Q: An arginine on one of the target's helices meets the starting antibody through both a salt bridge and a hydrogen bond. The target is a GNAT family N-acetyltransferase from Pseudomonadota, and the binder is an Fv, numbered sequentially along each chain.

Target: MTIGVRPATDADRPVLRALFLHARRVTFDWLPAEQFHPGDFDAQTRGERILVAEDEAGAVTGFVSVWEPDAFIHHLFVAQERQREGIGHALLCAAGWPREPLRLKCLVRNERALAFYRAHGFAEAGRGSTDDGEYVLLESGHV

Starting Fv: VH: EVQLVESGGNLVQPGGSLRLSCEVSGFTLRSNLDSWVRQAPGQGLEWLSIIITPSFKLYAESVKDRFTISRPDSKNTLYLQMNSLRAEDTGTYFCARYEWTRKFYRDVWGQGTTVTVSS VL: DIQMTQSPSSLSASVGDRVTITCQASQDIISDLNWYQQKPGKAPKLLIYGASDLGTGVSSKFSGSGSGTHFTLTISSLQPEDIATYYCQQNFDLSLSFGGGTKVEIK

Co-folded model of the target and the binder:
């Protein structure tokens, strides 16, 4: 099945805010749910390129936000709990993988995301800590 | 020409269950957000739930864990499963469908179905 | 979640009067605010979306303004067909909460 990926529009923002809030509360279940707020999406994606995935019926199923100056994937979230590899893969491709090298930070405790990126050839390039926990800096190969 | 018609409203006892349906006709292929909104007699509108995808749904705190919204593959029928009903759930229940375009935001509402919860 | 406080809860005005209704959000919702009109026994009808944009087929006697946390709906010249209850609704994050409503009547 073909997964449509397109640039986000202002009309998408309500659903993207809801998705970002919901997905982070579910994904980062070791963090207090109340530290995640509806306005976080706007604040954390300011100035970034945002692409949305949609199904055949046009429902938004995920998004990726990229800080283009650094080729840095700031966020990649998929709405479906089972996480179809196809949706995440389509978003990653639209962001430039594998042709363009990409970078991101992934919390060490986010095991599902680590497995996803490693399966796509991302390798550890460093580590650090935030108030949310330890993270791994991941980088994809160069073309 | 898009119409939404709710059904399934009834008289039920506290603690009971009820399933509401919303049939959509005349609708085209666009993906839409669907929601349930209720109105107690003489009271204001209360948003209850919205469905974005089968796995992405939101609920008002007042009905979280008691109500379940669903929309089968066809997208022509929306359901609200209501469990553990209470007297305060009495009211008229509306379904609504929202359309998203680049410049246009509009909605279509049904006429409502009445639920009465009393002993 | 996001709470919407609407005032007044009711008002009476004369035919031809300018009527203003206010709505306040518990947090910044930018301009993601809708206004609805509901007549007795009917479903709500969208009047204003995006705080200030007229819905399809809606009279320009209705206007909306505001951003952030404070919003207003204005009826420039009240007529008998405008007797209804008016609701604000936020759609900032799809939790779609409504204000308590303002019942508008004619003296």
């Amino acid at each position: 099945m073909t997964i449509g990926v397109r640039p986000a529009t202002d009309a998408d923002r309500p659903v993207l805010r809801a998705l970002f809030l919901h997905a982070r509360r579910v994904t980062f279940d070791w963090l207090p749910a109340e530290q995640f707020h509806p306005g976080d999406f706007d604040a954390q994606t300011r100035g970034e390129r945002i692409l949305v995935a949609e199904d055949e019926a046009g429902a938004v199923t995920g998004f990726v936000s990229v800080w283009e100056p650094d080729a840095f994937i700031h966020h990649l979230f998929v709405a479906q709990e089972r996480q179809r590899e196809g949706i995440g893969h389509a978003l990653l491709c639209a962001a430039g993988w594998p042709r363009e090298p990409l970078r991101l930070k992934c919390l060490v405790r986010n095991e599902r995301a680590l497995a996803f990126y490693r399966a796509h050839g991302f390798a550890e390039a460093g580590r650090g800590s935030t108030d949310d926990g330890e993270y791994v800096l991941l980088e994809s190969g160069h073309v | 020409e898009v119409q939404l018609v709710e059904s399934g409203g009834n008289l039920v006892q506290p603690g009971g269950s009820l399933r509401l349906s919303c049939e959509v006709s005349g609708f085209t292929l666009r993906s839409n957000l669907d929601s349930w909104v209720r109105q107690a007699p003489g009271q204001g509108l209360e948003w209850l739930s919205i469905i974005i995808t089968p796995s992405f749904k939101l609920y008002a705190e007042s009905v979280k864990d008691r109500f379940t919204i669903s929309r089968p593959d066809s997208k022509n029928t929306l359901y609200l499963q209501m469990n553990s009903l209470r007297a305060e759930d009495t009211g008229t229940y509306f379904c609504a469908r929202y359309e998203w375009t680049r410049k246009f935001y509009r909605d279509v509402w049904g006429q409502g179905t009445t639920v009465t919860v009393s002993s | 979640d996001i709470q919407m406080t609407q005032s007044p809860s009711s008002l009476s005005a004369s035919v031809g009067d300018r009527v203003t209704i206010t709505c306040q959000a518990s947090q910044d919702i930018i301009s993601d605010l809708n206004w609805y009109q509901q007549k007795p026994g009917k479903a709500p009808k969208l009047l204003i979306y995006g705080a200030s944009d007229l819905g399809t087929g809606v009279s320009s006697k209705f206007s909306g303004s505001g951003s952030g946390t404070h919003f207003t709906l204005t009826i420039s010249s009240l007529q008998p067909e405008d007797i209804a209850t008016y609701y604000c609704q936020q759609n900032f994050d799809l939790s779609l909460s409504f204000g308590g409503g303002t019942k508008v009547e004619i003296k």

How do they fit together?

A: All structures and binding outcomes here are computed from models of the interface, not measured. That arginine, target Arg17, pairs with light-chain Asp32 and hydrogen-bonds to the backbone of light-chain Phe92. Light-chain Leu94 and heavy-chain Phe56 lie along the same helix.

Q: What do heavy-chain F56T and light-chain D93E and L94T do together?

A: They are predicted to diminish binding. Originally, Phe56 covers target Ala18, Leu19 and His22, Asp93 rests on target Pro38, and Leu94 meets target Pro14, Val15 and Ala18. The variant has no reliable pose. Lost hydrophobic surface may matter, but no single edit can be blamed.

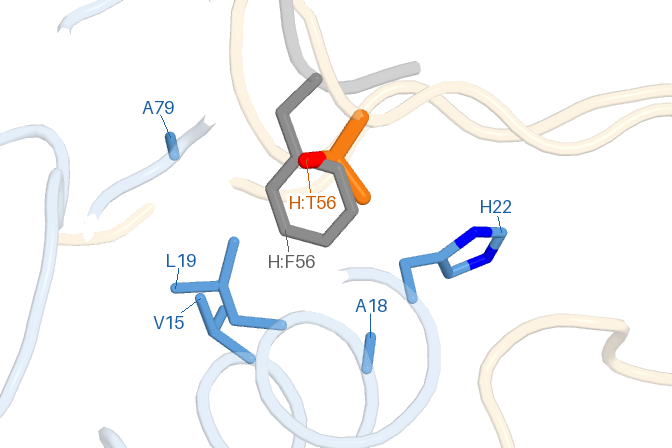
Heavy-chain F56T near target Ala18, Leu19 and His22, with the old side chain gray, the new one orange and target residues blue. Throughout, dashed lines are the polar contacts of just the one model drawn; some don't hold up in repeat predictions, and the text doesn't count them.

Q: And light-chain L94V alone?

A: Predicted binding diminishes. The model cannot place this variant with confidence, but valine may be too short to span target Pro14, Val15 and Ala18 as leucine does.

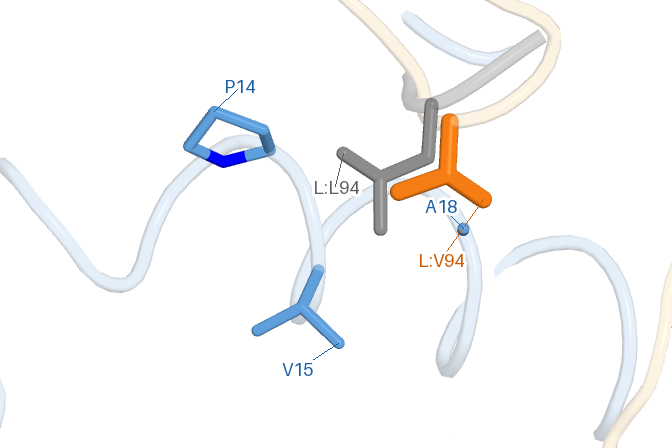
Light-chain L94V beside target Pro14, Val15 and Ala18.

Q: What about light-chain L94W?

A: This too is predicted to diminish binding, and its contacts are uncertain. Leucine lies close against the target helix, where a bulky indole plausibly lacks room.

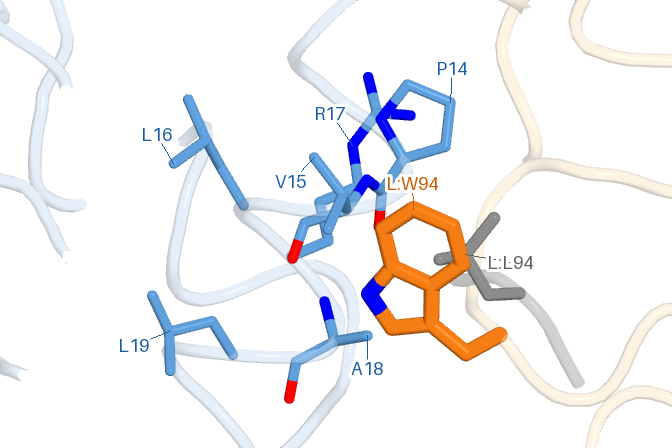
Light-chain L94W laid onto the earlier design's pose, with target Pro14 through Leu19.

Q: How does light-chain L94H fare?

A: It is expected to diminish binding, so the starting design remains the current lead. No dependable pose emerges. A flat, polar ring is probably a poor substitute for leucine on this nonpolar patch.

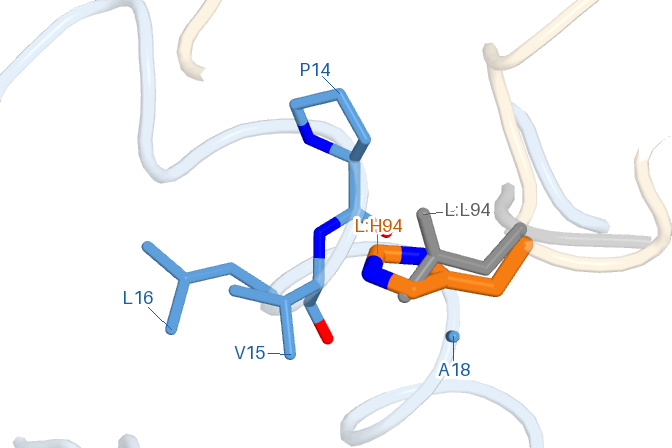
Light-chain L94H overlaid on the earlier pose, near target Pro14, Val15 and Ala18.

Q: What happens with heavy-chain R30F and S31N plus light-chain D32V?

A: The combination diminishes modeled binding. In the current lead, Arg30 grazes target Ala57, Ser31 forms a backbone hydrogen bond with that alanine, and Asp32 makes the salt bridge to target Arg17. Valine cannot keep the bridge, a possible cost, but the new pose is unresolved and the edits' effects cannot be separated.

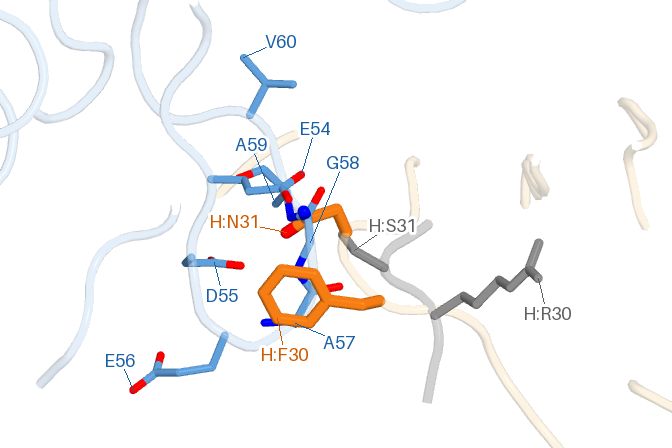
Heavy-chain S31N and R30F overlaid on the earlier pose, with target Glu54 through Val60.

Q: What does heavy-chain S55D do?

A: It is predicted to boost binding, and this variant becomes the current lead. Serine only brushes the target loop of Ala79, Gln80 and Glu81. Aspartate settles against Gln80 and Glu81 and hydrogen-bonds to the Glu81 backbone. A carboxylate is a good acceptor for a backbone NH, which may explain why an acid suits a spot beside a glutamate.

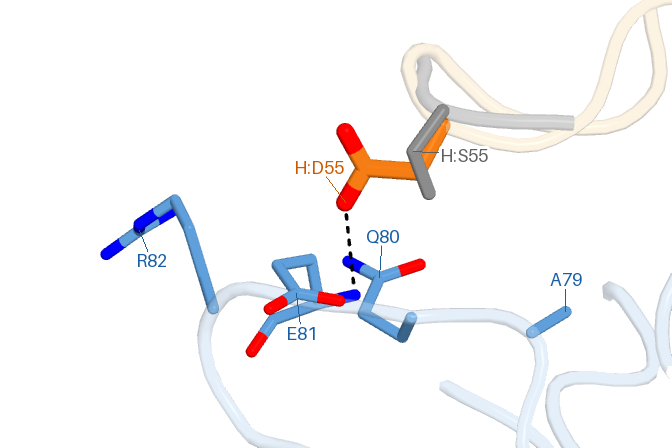
Heavy-chain S55D beside target Ala79, Gln80, Glu81 and Arg82.

Q: On that background, what about light-chain D93T?

A: Predicted binding diminishes sharply. Aspartate rests against target Pro38, while the threonine variant has no trustworthy placement. Branching near the backbone might disturb the binder's loop, though the old contact does not explain so large a loss.

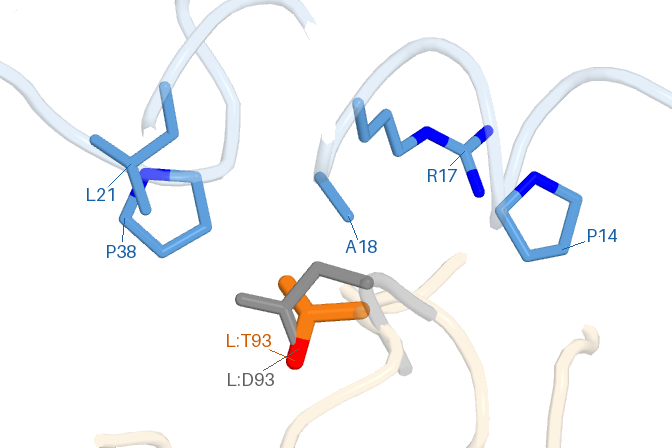
Light-chain D93T overlaid on the earlier pose, near target Arg17, Leu21 and Pro38.

Q: And light-chain D93I?

A: It is predicted to diminish binding. Isoleucine keeps the contact with target Pro38 and also reaches Arg17, Ala18 and Leu21, so touching more of the target does not guarantee a gain. Both isoleucine and threonine remove a negative charge near target Arg17 and add a beta branch, and either change could be the cost.

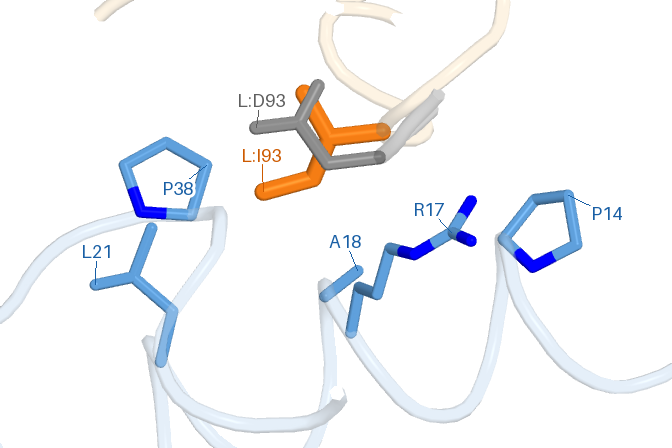
Light-chain D93I among target Arg17, Ala18, Leu21 and Pro38.

Q: What comes of light-chain F92W?

A: The edit greatly diminishes computed binding. Phenylalanine nestles against target Arg17, Pro38 and Gly39 while its backbone bonds to Arg17. Tryptophan yields no reliable pose; perhaps its larger ring cannot fit without shifting that backbone.

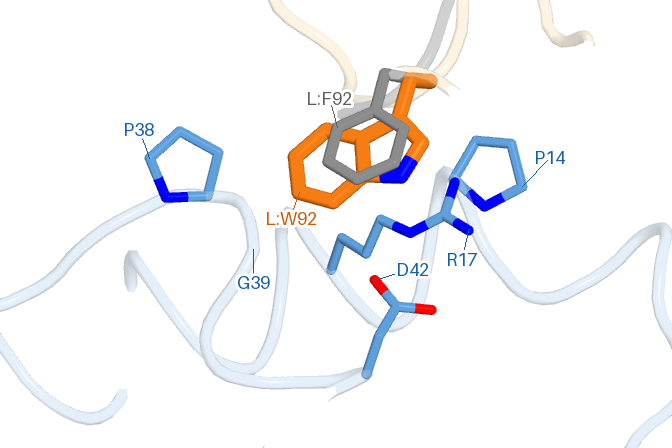
Light-chain F92W overlaid on the earlier pose, near target Arg17, Pro38 and Gly39.

Q: How about heavy-chain D55K?

A: Binding is predicted to diminish steeply. Aspartate's hold on target Gln80 and Glu81 gives way to an uncertain pose. A lysine side chain cannot accept a hydrogen bond from the Glu81 backbone, suggesting that this bond matters more than complementing the glutamate's charge.

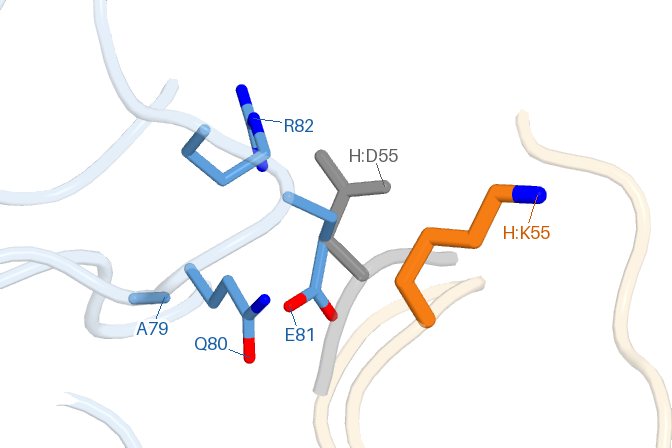
Heavy-chain D55K beside target Ala79, Gln80, Glu81 and Arg82.

Q: What if heavy-chain I52F and D55V come with light-chain F92N?

A: Together they are predicted to diminish binding greatly. In the current lead, Ile52 only skims target Ala59 and Val60. The other edits remove the carboxylate bonded to target Glu81 and the ring lying on target Arg17, Pro38 and Gly39. Either loss could hurt, but the new contacts and each edit's share are unknown.

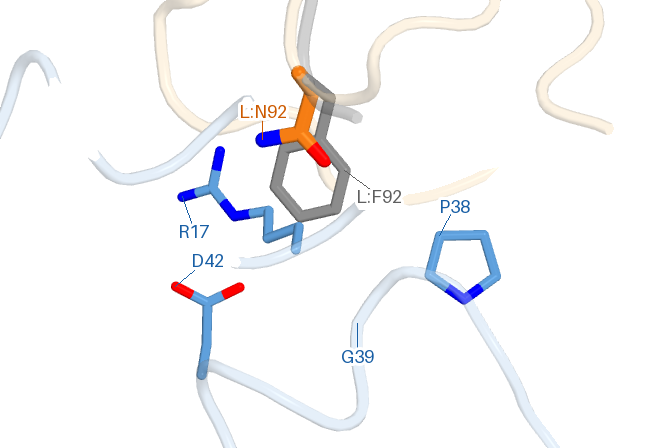
Light-chain F92N overlaid on the earlier pose, with target Arg17, Pro38, Gly39 and Asp42.

Q: And light-chain F92Q by itself?

A: Modeled binding diminishes sharply, with no settled pose. Glutamine still has the backbone to bond with target Arg17, but lacks a ring to lay against Pro38 and Gly39. Taken with tryptophan, this suggests that both the size and the nonpolar face of phenylalanine matter.

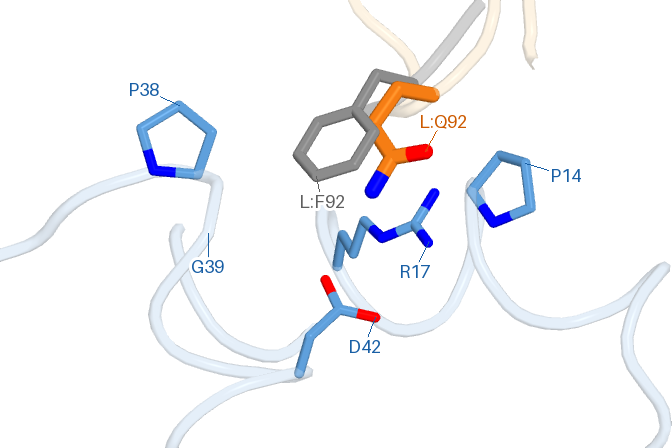
Light-chain F92Q overlaid on the earlier pose, near target Arg17, Pro38 and Gly39.

Q: What does light-chain N91Y bring?

A: It is predicted to boost binding greatly, and it joins heavy-chain S55D in the current lead. Asparagine scarcely reaches target Pro14, whereas tyrosine sits against it. Aromatic rings often pair well with proline rings, a likely source of the gain.

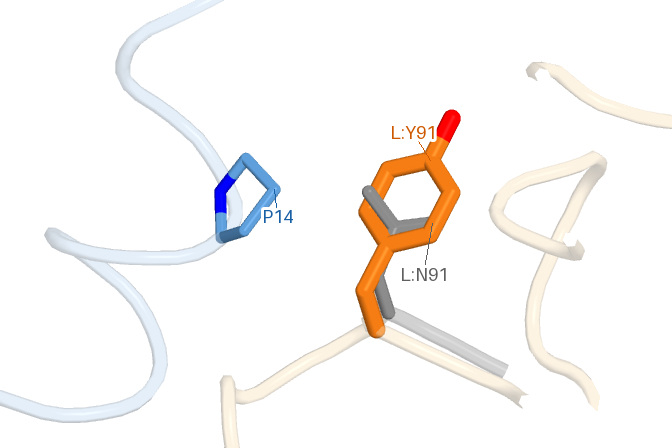
Light-chain N91Y beside target Pro14.

Q: From there, what about light-chain L94T?

A: Expect binding to diminish greatly. Leucine still covers target Pro14, Val15 and Ala18, and the threonine variant cannot be placed reliably. Since smaller, larger and more polar replacements all lose ground, the patch seems to favor leucine's particular shape.

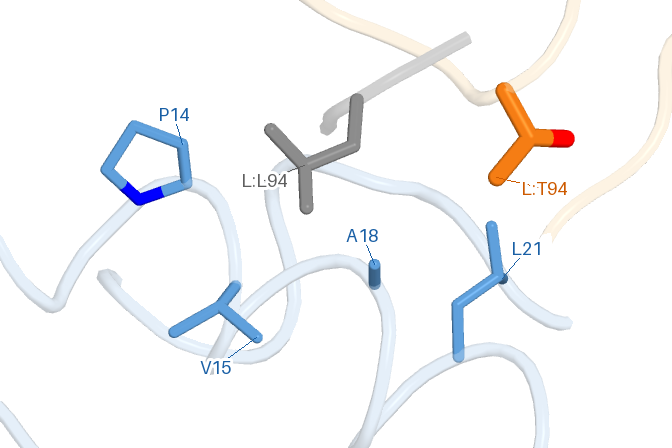
Light-chain L94T overlaid on the earlier pose, near target Pro14, Val15 and Ala18.

Q: How does heavy-chain N32K turn out?

A: Predicted binding is essentially unchanged, and the edit is not kept. Asparagine has no consistent contact, and lysine merely grazes target Ala57. The backbone hydrogen bond between heavy-chain Ser31 and that alanine disappears, hinting that it contributes little here.

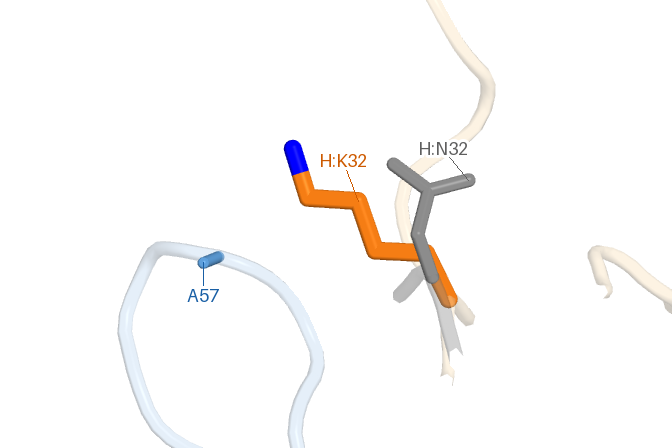
Heavy-chain N32K near target Ala57.

Q: What about heavy-chain F56L and R102S with light-chain D32N?

A: This variant is predicted to boost binding and becomes the current lead. Leu56 keeps phenylalanine's contacts with target Leu19, His22 and Ala79 but gives up Ala18. Arg102 lies on target Thr9, close to the like charge of target Arg6, whereas Ser102 just brushes target Ala11. Light-chain Asn32 replaces the salt bridge to target Arg17 with a hydrogen bond. Relief of charge repulsion is a plausible reason for the gain, but no variant isolates it.

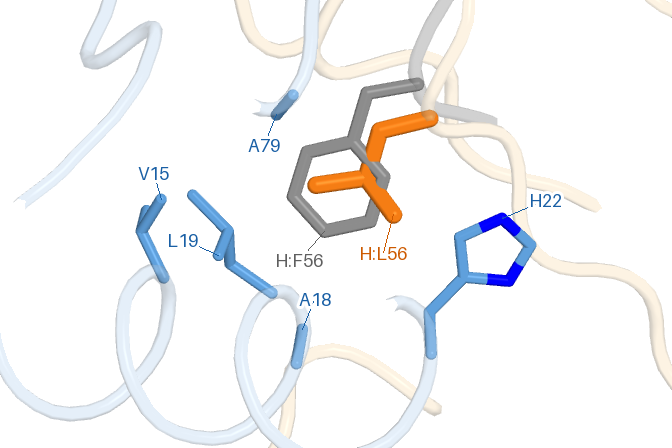
Heavy-chain F56L near target Ala18, Leu19, His22 and Ala79.

Q: Which design is best overall?

A: That one, carrying heavy-chain S55D, F56L and R102S and light-chain D32N and N91Y. These edits are predicted to boost binding greatly over the start, and the interface is modeled with confidence.

Final Fv: VH: EVQLVESGGNLVQPGGSLRLSCEVSGFTLRSNLDSWVRQAPGQGLEWLSIIITPDLKLYAESVKDRFTISRPDSKNTLYLQMNSLRAEDTGTYFCARYEWTSKFYRDVWGQGTTVTVSS VL: DIQMTQSPSSLSASVGDRVTITCQASQDIISNLNWYQQKPGKAPKLLIYGASDLGTGVSSKFSGSGSGTHFTLTISSLQPEDIATYYCQQYFDLSLSFGGGTKVEIK

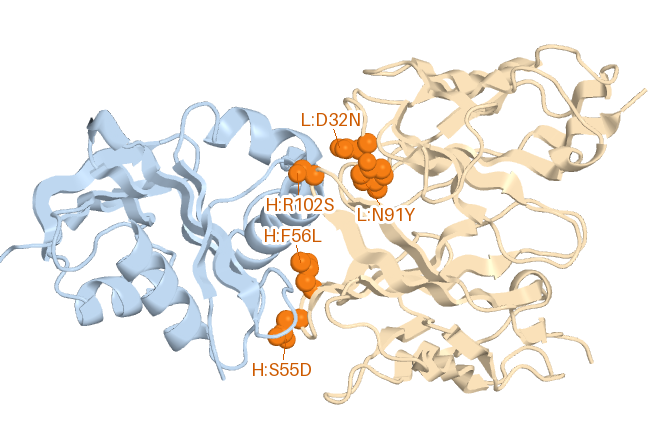
The whole final complex, with the target pale blue, the binder pale orange and side chains that differ from the start as orange spheres.

Q: So what does this target want from a binder?

A: The predictions favor a closely fitted light-chain CDR3: aromatic Tyr91 on target Pro14, Phe92 against target Arg17, Pro38 and Gly39, acidic Asp93 by target Pro38, and aliphatic Leu94 on target Pro14, Val15 and Ala18. Light-chain position 32 offers target Arg17 a polar partner, which apparently need not be charged.

In the heavy chain, they favor an acceptor, Asp55, for the target's Glu81 backbone, and are consistent with a hydrophobic residue at 56 and a small neutral one at 102. Further support in the final model comes from heavy-chain Thr53 and Trp100, which hydrogen-bond to the backbones of target Ala79 and Ala11 respectively, and from heavy-chain framework Asp73, which forms a salt bridge with target Arg82.

The predictions argue against lysine at heavy-chain 55, threonine or isoleucine at light-chain 93, and changes of size or polarity at light-chain 92 and 94.